A helical surface that mixes positive and negative side chains poses a problem of placement: a binder must answer each charge without crowding its neighbors, and pay for the water it displaces. Here that surface belongs to novel plant SNARE 13 isoform X4, from Pentapetalae, possibly a single domain of it.

Target sequence: MATSLQMSPQVEQILGEIRDNFRFLANGFQRLDKIKDSNRQSKQLEELKDKMVECKRLIKEFDREIKDEEGKNPPEVNKQLNDEKQSMIECAGSKARQGAAR

The binder is an antibody Fv, with VH and VL each numbered sequentially.

Starting design: VH: EVQLEQSGAELMKPGASVKISCKATGYSLLNHDMEWIKQRPGHSLEWIGEISLRLDYTYYNEKVKGKVTFTADASSNTAYMQLSSLTSEDSAVYYCARSDLPLDYWGQGTTLTVSS VL: DIELTQSPATLSVTPGDSVSLSCRASQSVRKRLHWYQQKSHESPRLLIKYASQLESGIPSRFSGSGSGTDFTLSINSVETEDFGVYFCQQRLGTPATFGGGTKLDIK

Predicted structure:
Amino acid sequence: MATSLQMSPQVEQILGEIRDNFRFLANGFQRLDKIKDSNRQSKQLEELKDKMVECKRLIKEFDREIKDEEGKNPPEVNKQLNDEKQSMIECAGSKARQGAAR
Amino acid sequence: EVQLEQSGAELMKPGASVKISCKATGYSLLNHDMEWIKQRPGHSLEWIGEISLRLDYTYYNEKVKGKVTFTADASSNTAYMQLSSLTSEDSAVYYCARSDLPLDYWGQGTTLTVSS
Amino acid sequence: DIELTQSPATLSVTPGDSVSLSCRASQSVRKRLHWYQQKSHESPRLLIKYASQLESGIPSRFSGSGSGTDFTLSINSVETEDFGVYFCQQRLGTPATFGGGTKLDIK
Repeated sequence: MATSLQMSPQVEQILGEIRDNFRFLANGFQRLDKIKDSNRQSKQLEELKDKMVECKRLIKEFDREIKDEEGKNPPEVNKQLNDEKQSMIECAGSKARQGAAR
Repeated sequence: EVQLEQSGAELMKPGASVKISCKATGYSLLNHDMEWIKQRPGHSLEWIGEISLRLDYTYYNEKVKGKVTFTADASSNTAYMQLSSLTSEDSAVYYCARSDLPLDYWGQGTTLTVSS
Repeated sequence: DIELTQSPATLSVTPGDSVSLSCRASQSVRKRLHWYQQKSHESPRLLIKYASQLESGIPSRFSGSGSGTDFTLSINSVETEDFGVYFCQQRLGTPATFGGGTKLDIK
């Protein structure tokens, strides 16, 4: 996670939104296993899928923003931001597999 | 050399469905997102949406929600756009374009004509 | 949606003239504004990226300027091959909307 003072307000905002989405998804999948009614389970799963789409959109926006700022940052900061991007892509893939397994 | 080759012109009846293909050569769809653009004669370009194989992600303009479905086949390096429940409003030229932040490569366009 | 308003809608010029095309956004798009050229019966072609960066292979008579909400595409000494329609596109907001286009016609 990039927590440097060199992170722009735009990057910080997008990263915060992504983290909020991951928290929503983690909590949502945890609760999904406890829903017995098939109609309610399907509705909850659809909401989680919609949130996953939003999360991936934000990761794409994060990628665009860090590329826009690449020339303004020290190489170390750029590496941290790219590592964070890759971590988020992997996390989104993991959450998507949780949804598909259900 | 990057190229996007789209399937040929389609003449369809209202209510039908059509699937337009866009084959990429010179790069992998796994590395660059694909976007789809609609252009009716005498009108501007309309962004339909995007597909990202790297993120396993699709996004549709709200104006086309429920009408359009994007898919892709990584093994053939081909993207697809399906249009359902066709009306005359769907008559247009449709483009696929590679997203390297701006749209740097475009397909040649596929003309769709929907008439009774 | 972020609206892009292009003006004029049509611009009639003689080869050799210099022209400026306007694109105005309904809210700031920072520098995420791109210009495309579409000649008759062709697909669009990227000309300018990020408001002012000339795409590789595009003649230097094309240039772009602006940021935020007001953007300009300039063509110094129009050539016969430049006639066609020019579109701006913003890629800050989703959907990534286009302007209505400016048709550059021979006078």

All structures and outcomes here are computed from predicted interfaces, and none is measured. Each trial edits the incumbent, the best design so far. Binder residues carry VH or VL, and residues without a chain label belong to the target.

Trial 1 combines VH E50K, VL R32E and VL Y50H. VH E50 forms a salt bridge with K60, VL R32 bridges E61, E65 and D68, and VL Y50 grazes D68. The variant is predicted to bind far less strongly. No reliable pose emerges, plausibly because both charge reversals turn attraction into repulsion.

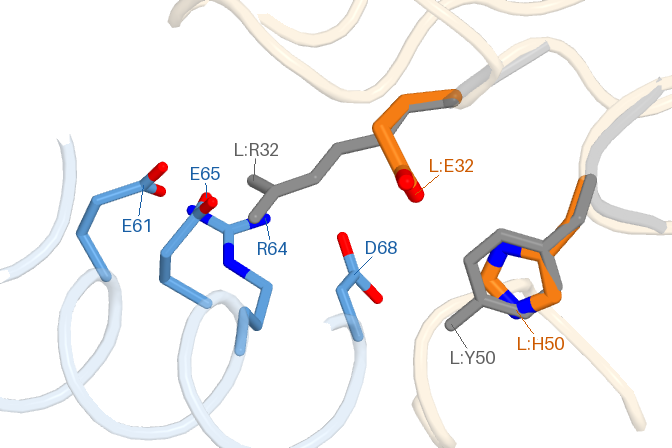
VL R32E and Y50H laid onto the incumbent's pose near E61, E65 and D68, with old side chains gray, new ones orange and target residues blue. The close-ups each come from a single predicted structure, whose polar contacts are dashed; some don't hold up in repeat predictions, and the text doesn't count them.

Trial 2 makes VH L55G, Y57W and L101R. In CDR-H2, VH L55 rests against K60 and I89 and hydrogen-bonds to K56 through the backbone, while VH Y57 lies against V53, K56 and R57. In CDR-H3, VH L101 leans on R64. The computed verdict is strongly detrimental. The placement is uncertain, but glycine would give up packing and arginine would face another cation.

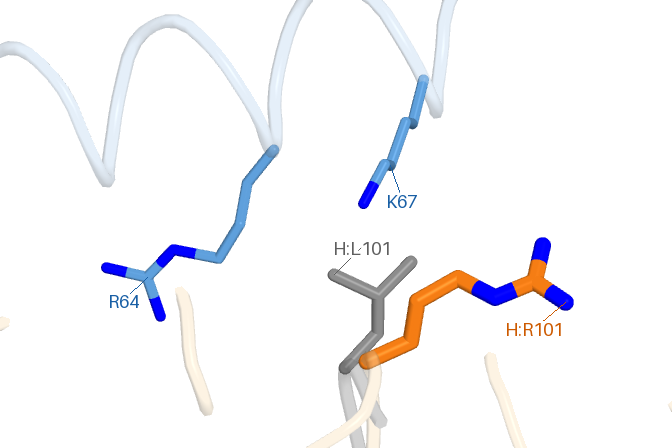
VH L101R laid onto the incumbent's pose near R64 and K67.

Trial 3 makes VH D33Y, VH R54Y and VL R32D, replacing the partners of K60, D63 and the acidic E61/E65/D68 patch, respectively. If these edits go ahead, the incumbent is predicted to remain much the better binder. The model finds no convincing pose, perhaps because so much charge pairing disappears together.

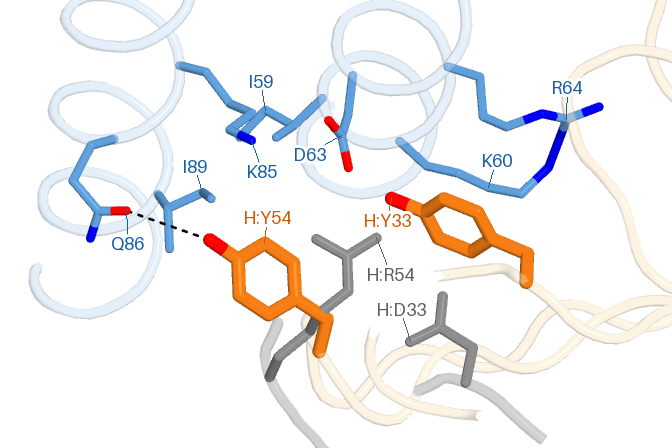
VH R54Y and D33Y near K60, D63 and I89.

Trial 4 makes VH R54Q, VH L101G and VL T94D, whose old residues respectively bridge D63, lean on R64 and brush R57. The variant is expected to bind about as strongly, and the incumbent stays. In a shifted pose, VH Q54 meets I89, and new salt bridges join VL D94 to R64, VH D100 to K67 and VL R30 to D68. These gains may offset the lost contacts.

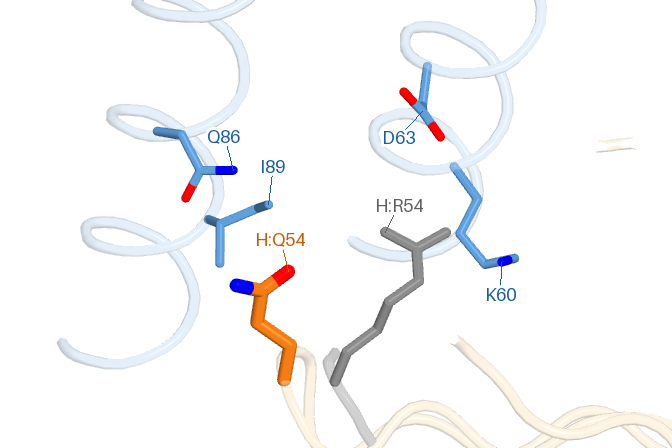
VH R54Q near D63, Q86 and I89.

Trial 5 combines VH D100G, VH L101G and VL T94E. VH D100 has no steady contact, VH L101 lies on R64, and VL T94 skims R57. The prediction is heavily unfavorable. No pose is dependable; adjacent glycines may leave CDR-H3 too flexible.

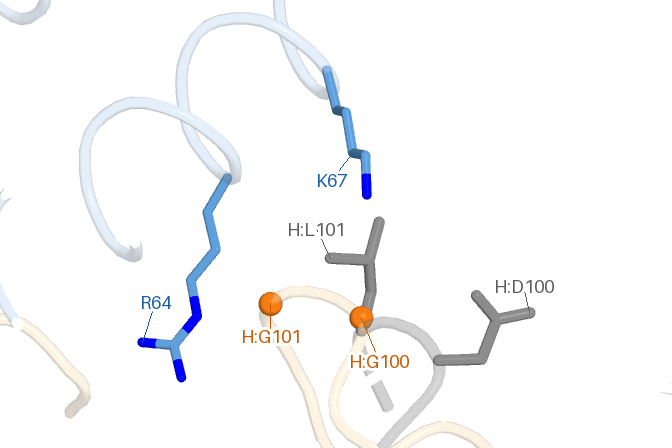
VH D100G and L101G near R64 and K67.

Trial 6 makes VH E50Q, VL R32W and VL R91E. The first two positions pair with K60 and the acidic patch, while VL R91 sits near the like-charged R64. The incumbent is expected to bind far better. With the pose unresolved, a reasonable inference is that easing a repulsion cannot repay the lost salt bridges.

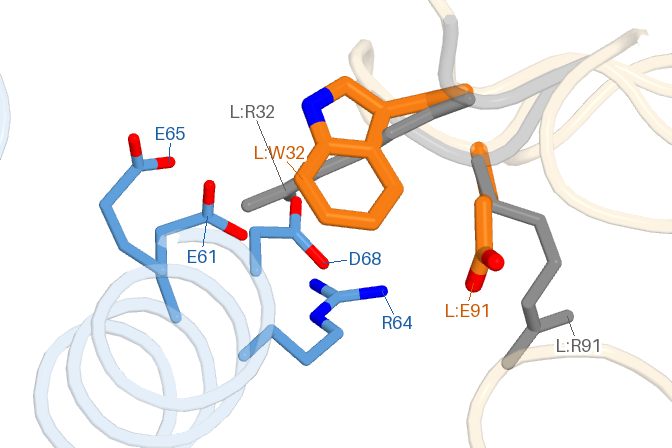
VL R32W and R91E laid onto the incumbent's pose near E61, R64, E65 and D68.

Trial 7 makes VH D33E, R54P and L55I, altering the partners of K60 and D63 and the leucine against K60 and I89. The variant is predicted to bind less strongly. Its placement is unclear, though proline and a β-branched neighbor could distort CDR-H2.

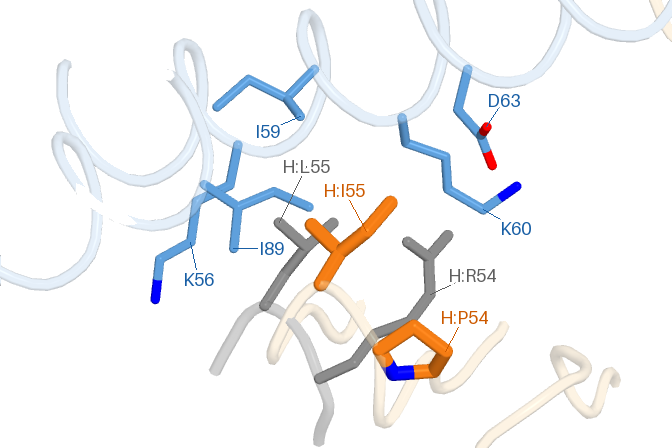
VH L55I and R54P near K56, K60, D63 and I89.

Trial 8 brings VH R54H, VH S99W and VL Y50F. The arginine bridges D63, while the serine and tyrosine only brush K60 and D68, respectively. The modelled verdict is sharply negative. No trustworthy pose results; tryptophan may be too bulky for the serine's place.

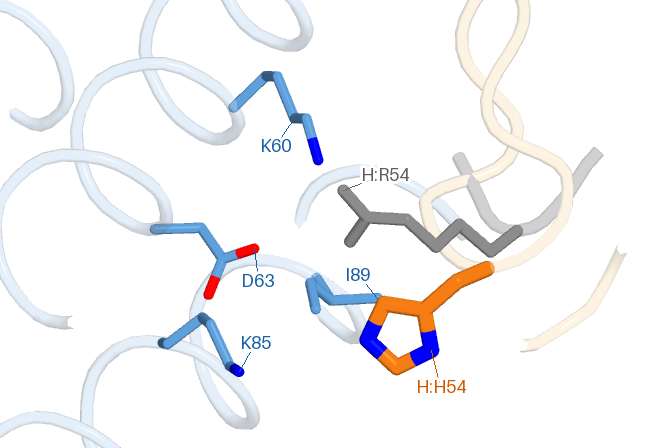
VH R54H near K60, D63 and I89.

Trial 9 pairs VL R32H, at the acidic patch, with VL L92K, at a position without steady contact. The incumbent is predicted to stay far ahead as a binder. The pose is again uncertain. Histidine, shorter and mostly neutral, probably cannot span the carboxylates as arginine does.

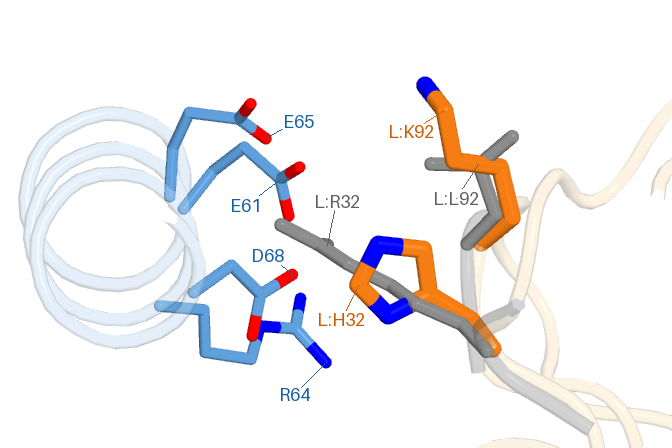
VL R32H and L92K laid onto the incumbent's pose near E61, E65 and D68.

Trial 10 makes VH R54Q, VH Y57F and VL T94D. The arginine pairs with D63, the tyrosine covers V53, K56 and R57, and the threonine grazes R57. The variant is expected to bind more weakly. VH F57 keeps the ring's contacts and VH Q54 meets I89, but VL D94 finds no steady partner. Unlike in trial 4, the lost D63 bridge seems to go uncompensated.

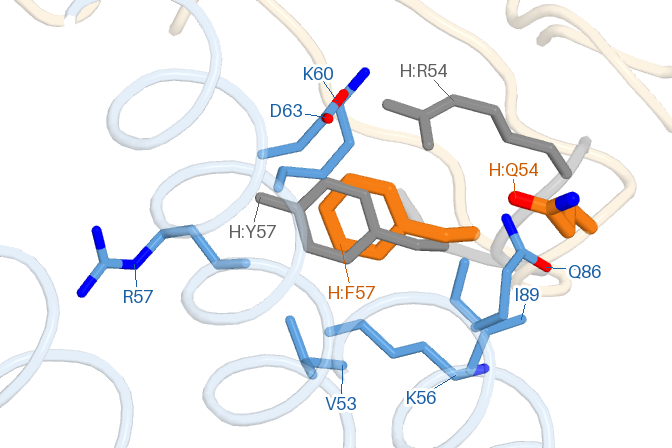
VH Y57F and R54Q near V53, K56, R57, D63 and I89.

Trial 11 makes VH L55N, VH L101H and VL T94S. The leucines lie against K60 and I89 and against R64, respectively, and the threonine skims R57. The computed effect is detrimental. No pose is secure, and the more polar replacements may pack less well.

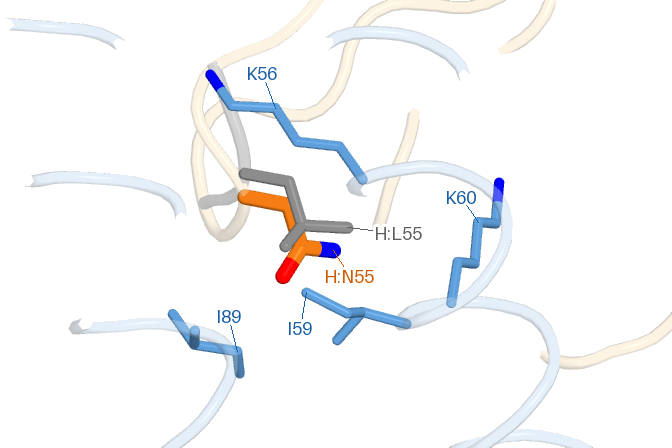
VH L55N near K56, K60 and I89.

Trial 12 pairs VH R54K with VL Y50F, changing the partner of D63 and the ring that brushes D68. The incumbent is predicted to be outperformed, and both edits carry forward. VH K54 holds no steady contact and VL F50 still only brushes D68, so these contacts leave the gain unexplained. The D63 bridge appears dispensable.

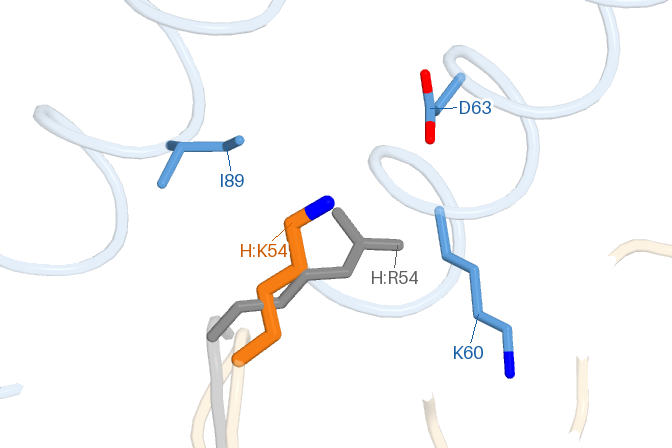
VH R54K near K60, D63 and I89.

Trial 13 makes VH E50R, VH L101G and VL T94D. In the new incumbent, VH E50 bridges R57 and K60, VH L101 rests on R64, and VL T94 hydrogen-bonds to R57. The variant is predicted to bind much less strongly. It has no reliable pose, perhaps because K60 loses an acidic partner with none to replace it.

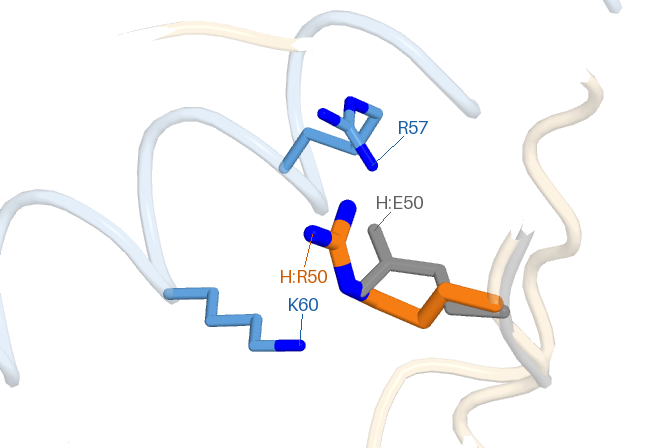
VH E50R laid onto the incumbent's pose near R57 and K60.

Trial 14 combines VH S52D, the reversion VL F50Y, and VL T94D. The serine has no steady contact, the phenylalanine grazes D68, and the threonine hydrogen-bonds to R57. The computed verdict is beneficial, and all three edits are kept. VH D52 now bridges K60, while VL D94 and VH E50 bridge R64, the glutamate leaving R57 and K60. VH K54 gains I89 and VH L55 gains I59, although VH Y57 loses V53. Better charge matching is a likely cause, but no edit is isolated.

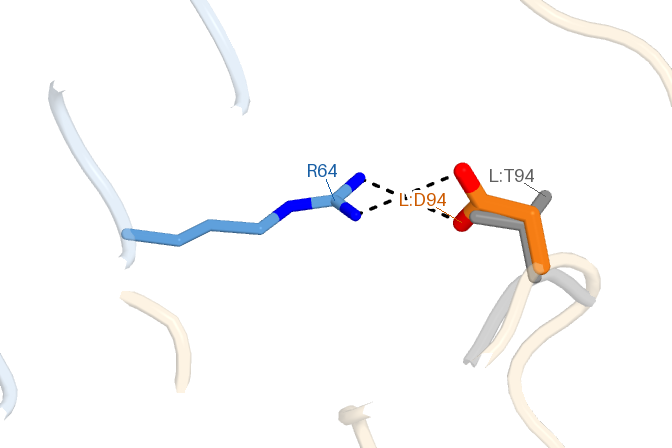
VL T94D near R64, with the earlier binder laid onto the variant's pose.

Trial 15 pairs VH E50R, at a partner of R64, with VH L103F, which has no steady target contact beforehand. The incumbent is expected to remain much the stronger binder. The pose is unresolved; arginine may repel R64, or phenylalanine may disturb CDR-H3.

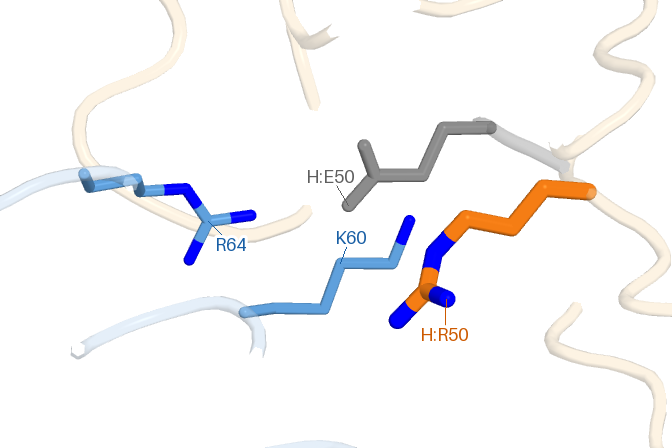
VH E50R near K60 and R64.

Trial 16 makes VH L55I, VH D56R and VL D94Q. The leucine nestles among K56, I59, K60 and I89, both VH residues make backbone hydrogen bonds to K56, and VL D94 bridges R64. The variant's modelled binding is far weaker. VH I55 retains only K60 and I89, while the hydrogen bonds and the salt bridge vanish, which together could account for the drop.

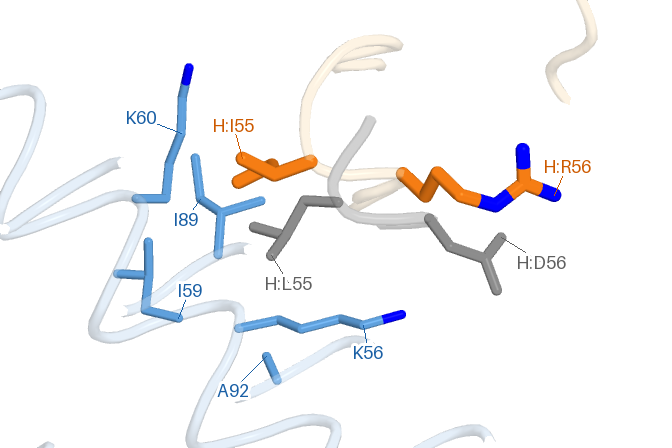
VH L55I and D56R near K56, I59, K60 and I89.

Trial 17 makes VH E50R, L53V and L101G. The glutamate bridges R64, VH L53 has no steady contact, and VH L101 lies against R64 and K67. The predicted verdict is beneficial, and the variant becomes the incumbent. VH K54 gains a hydrogen bond to Q86, and VL R91 no longer crowds R64. Yet VH R50 now sits near R64, VH V53 has no steady partner, and VH D100 loses its bridge to K67, so the contacts explain the gain poorly. Compared with trials 13 and 15, VH D52 covering K60 and room left by VH G101 may together make the arginine tolerable.

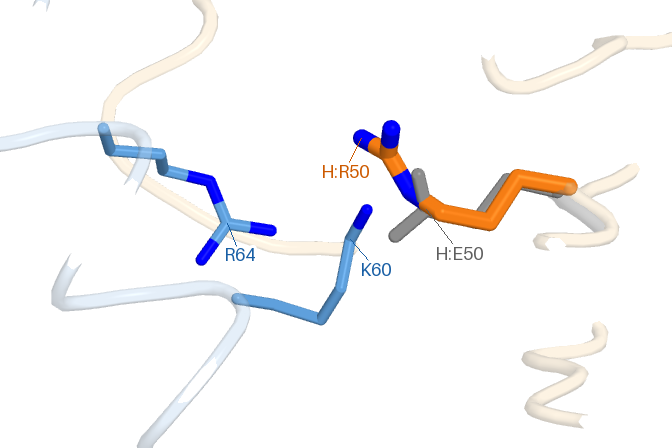
VH E50R near K60 and R64.

This design is the best overall, with a confidently modelled interface and predicted binding far better than the start's. It carries VH E50R, S52D, L53V, R54K and L101G, plus VL T94D.

Final design: VH: EVQLEQSGAELMKPGASVKISCKATGYSLLNHDMEWIKQRPGHSLEWIGRIDVKLDYTYYNEKVKGKVTFTADASSNTAYMQLSSLTSEDSAVYYCARSDGPLDYWGQGTTLTVSS VL: DIELTQSPATLSVTPGDSVSLSCRASQSVRKRLHWYQQKSHESPRLLIKYASQLESGIPSRFSGSGSGTDFTLSINSVETEDFGVYFCQQRLGDPATFGGGTKLDIK

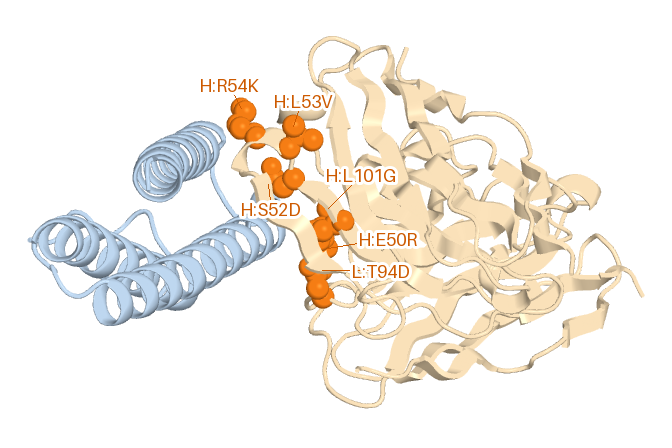
The final complex, with the target pale blue, the binder pale orange and side chains that differ from the start as orange spheres.

The predictions favor charges matched to each part of this site: aspartates at VH 33 and 52 for K60, an aspartate at VL 94 for R64 where the pose lets them meet, and arginines at VL 30 and 32 for the acidic patch of E61, E65 and D68. They also favor close packing by CDR-H2, with VH L55 against I59, K60 and I89, VH Y57 across K56, R57 and K60, and backbone hydrogen bonds from VH 55 and 56 to K56. Lysine at VH 54 can reach Q86 and I89, and D63 needs no partner.

The changes to avoid are replacements of VL R32, VH D33, VH L55 or VH Y57, since every variant containing one is predicted to bind worse, though always alongside other edits. Arginine at VH 50 and glycine at VH 101 depend on their surroundings, and are favored only in the combination that includes VH D52 and V53.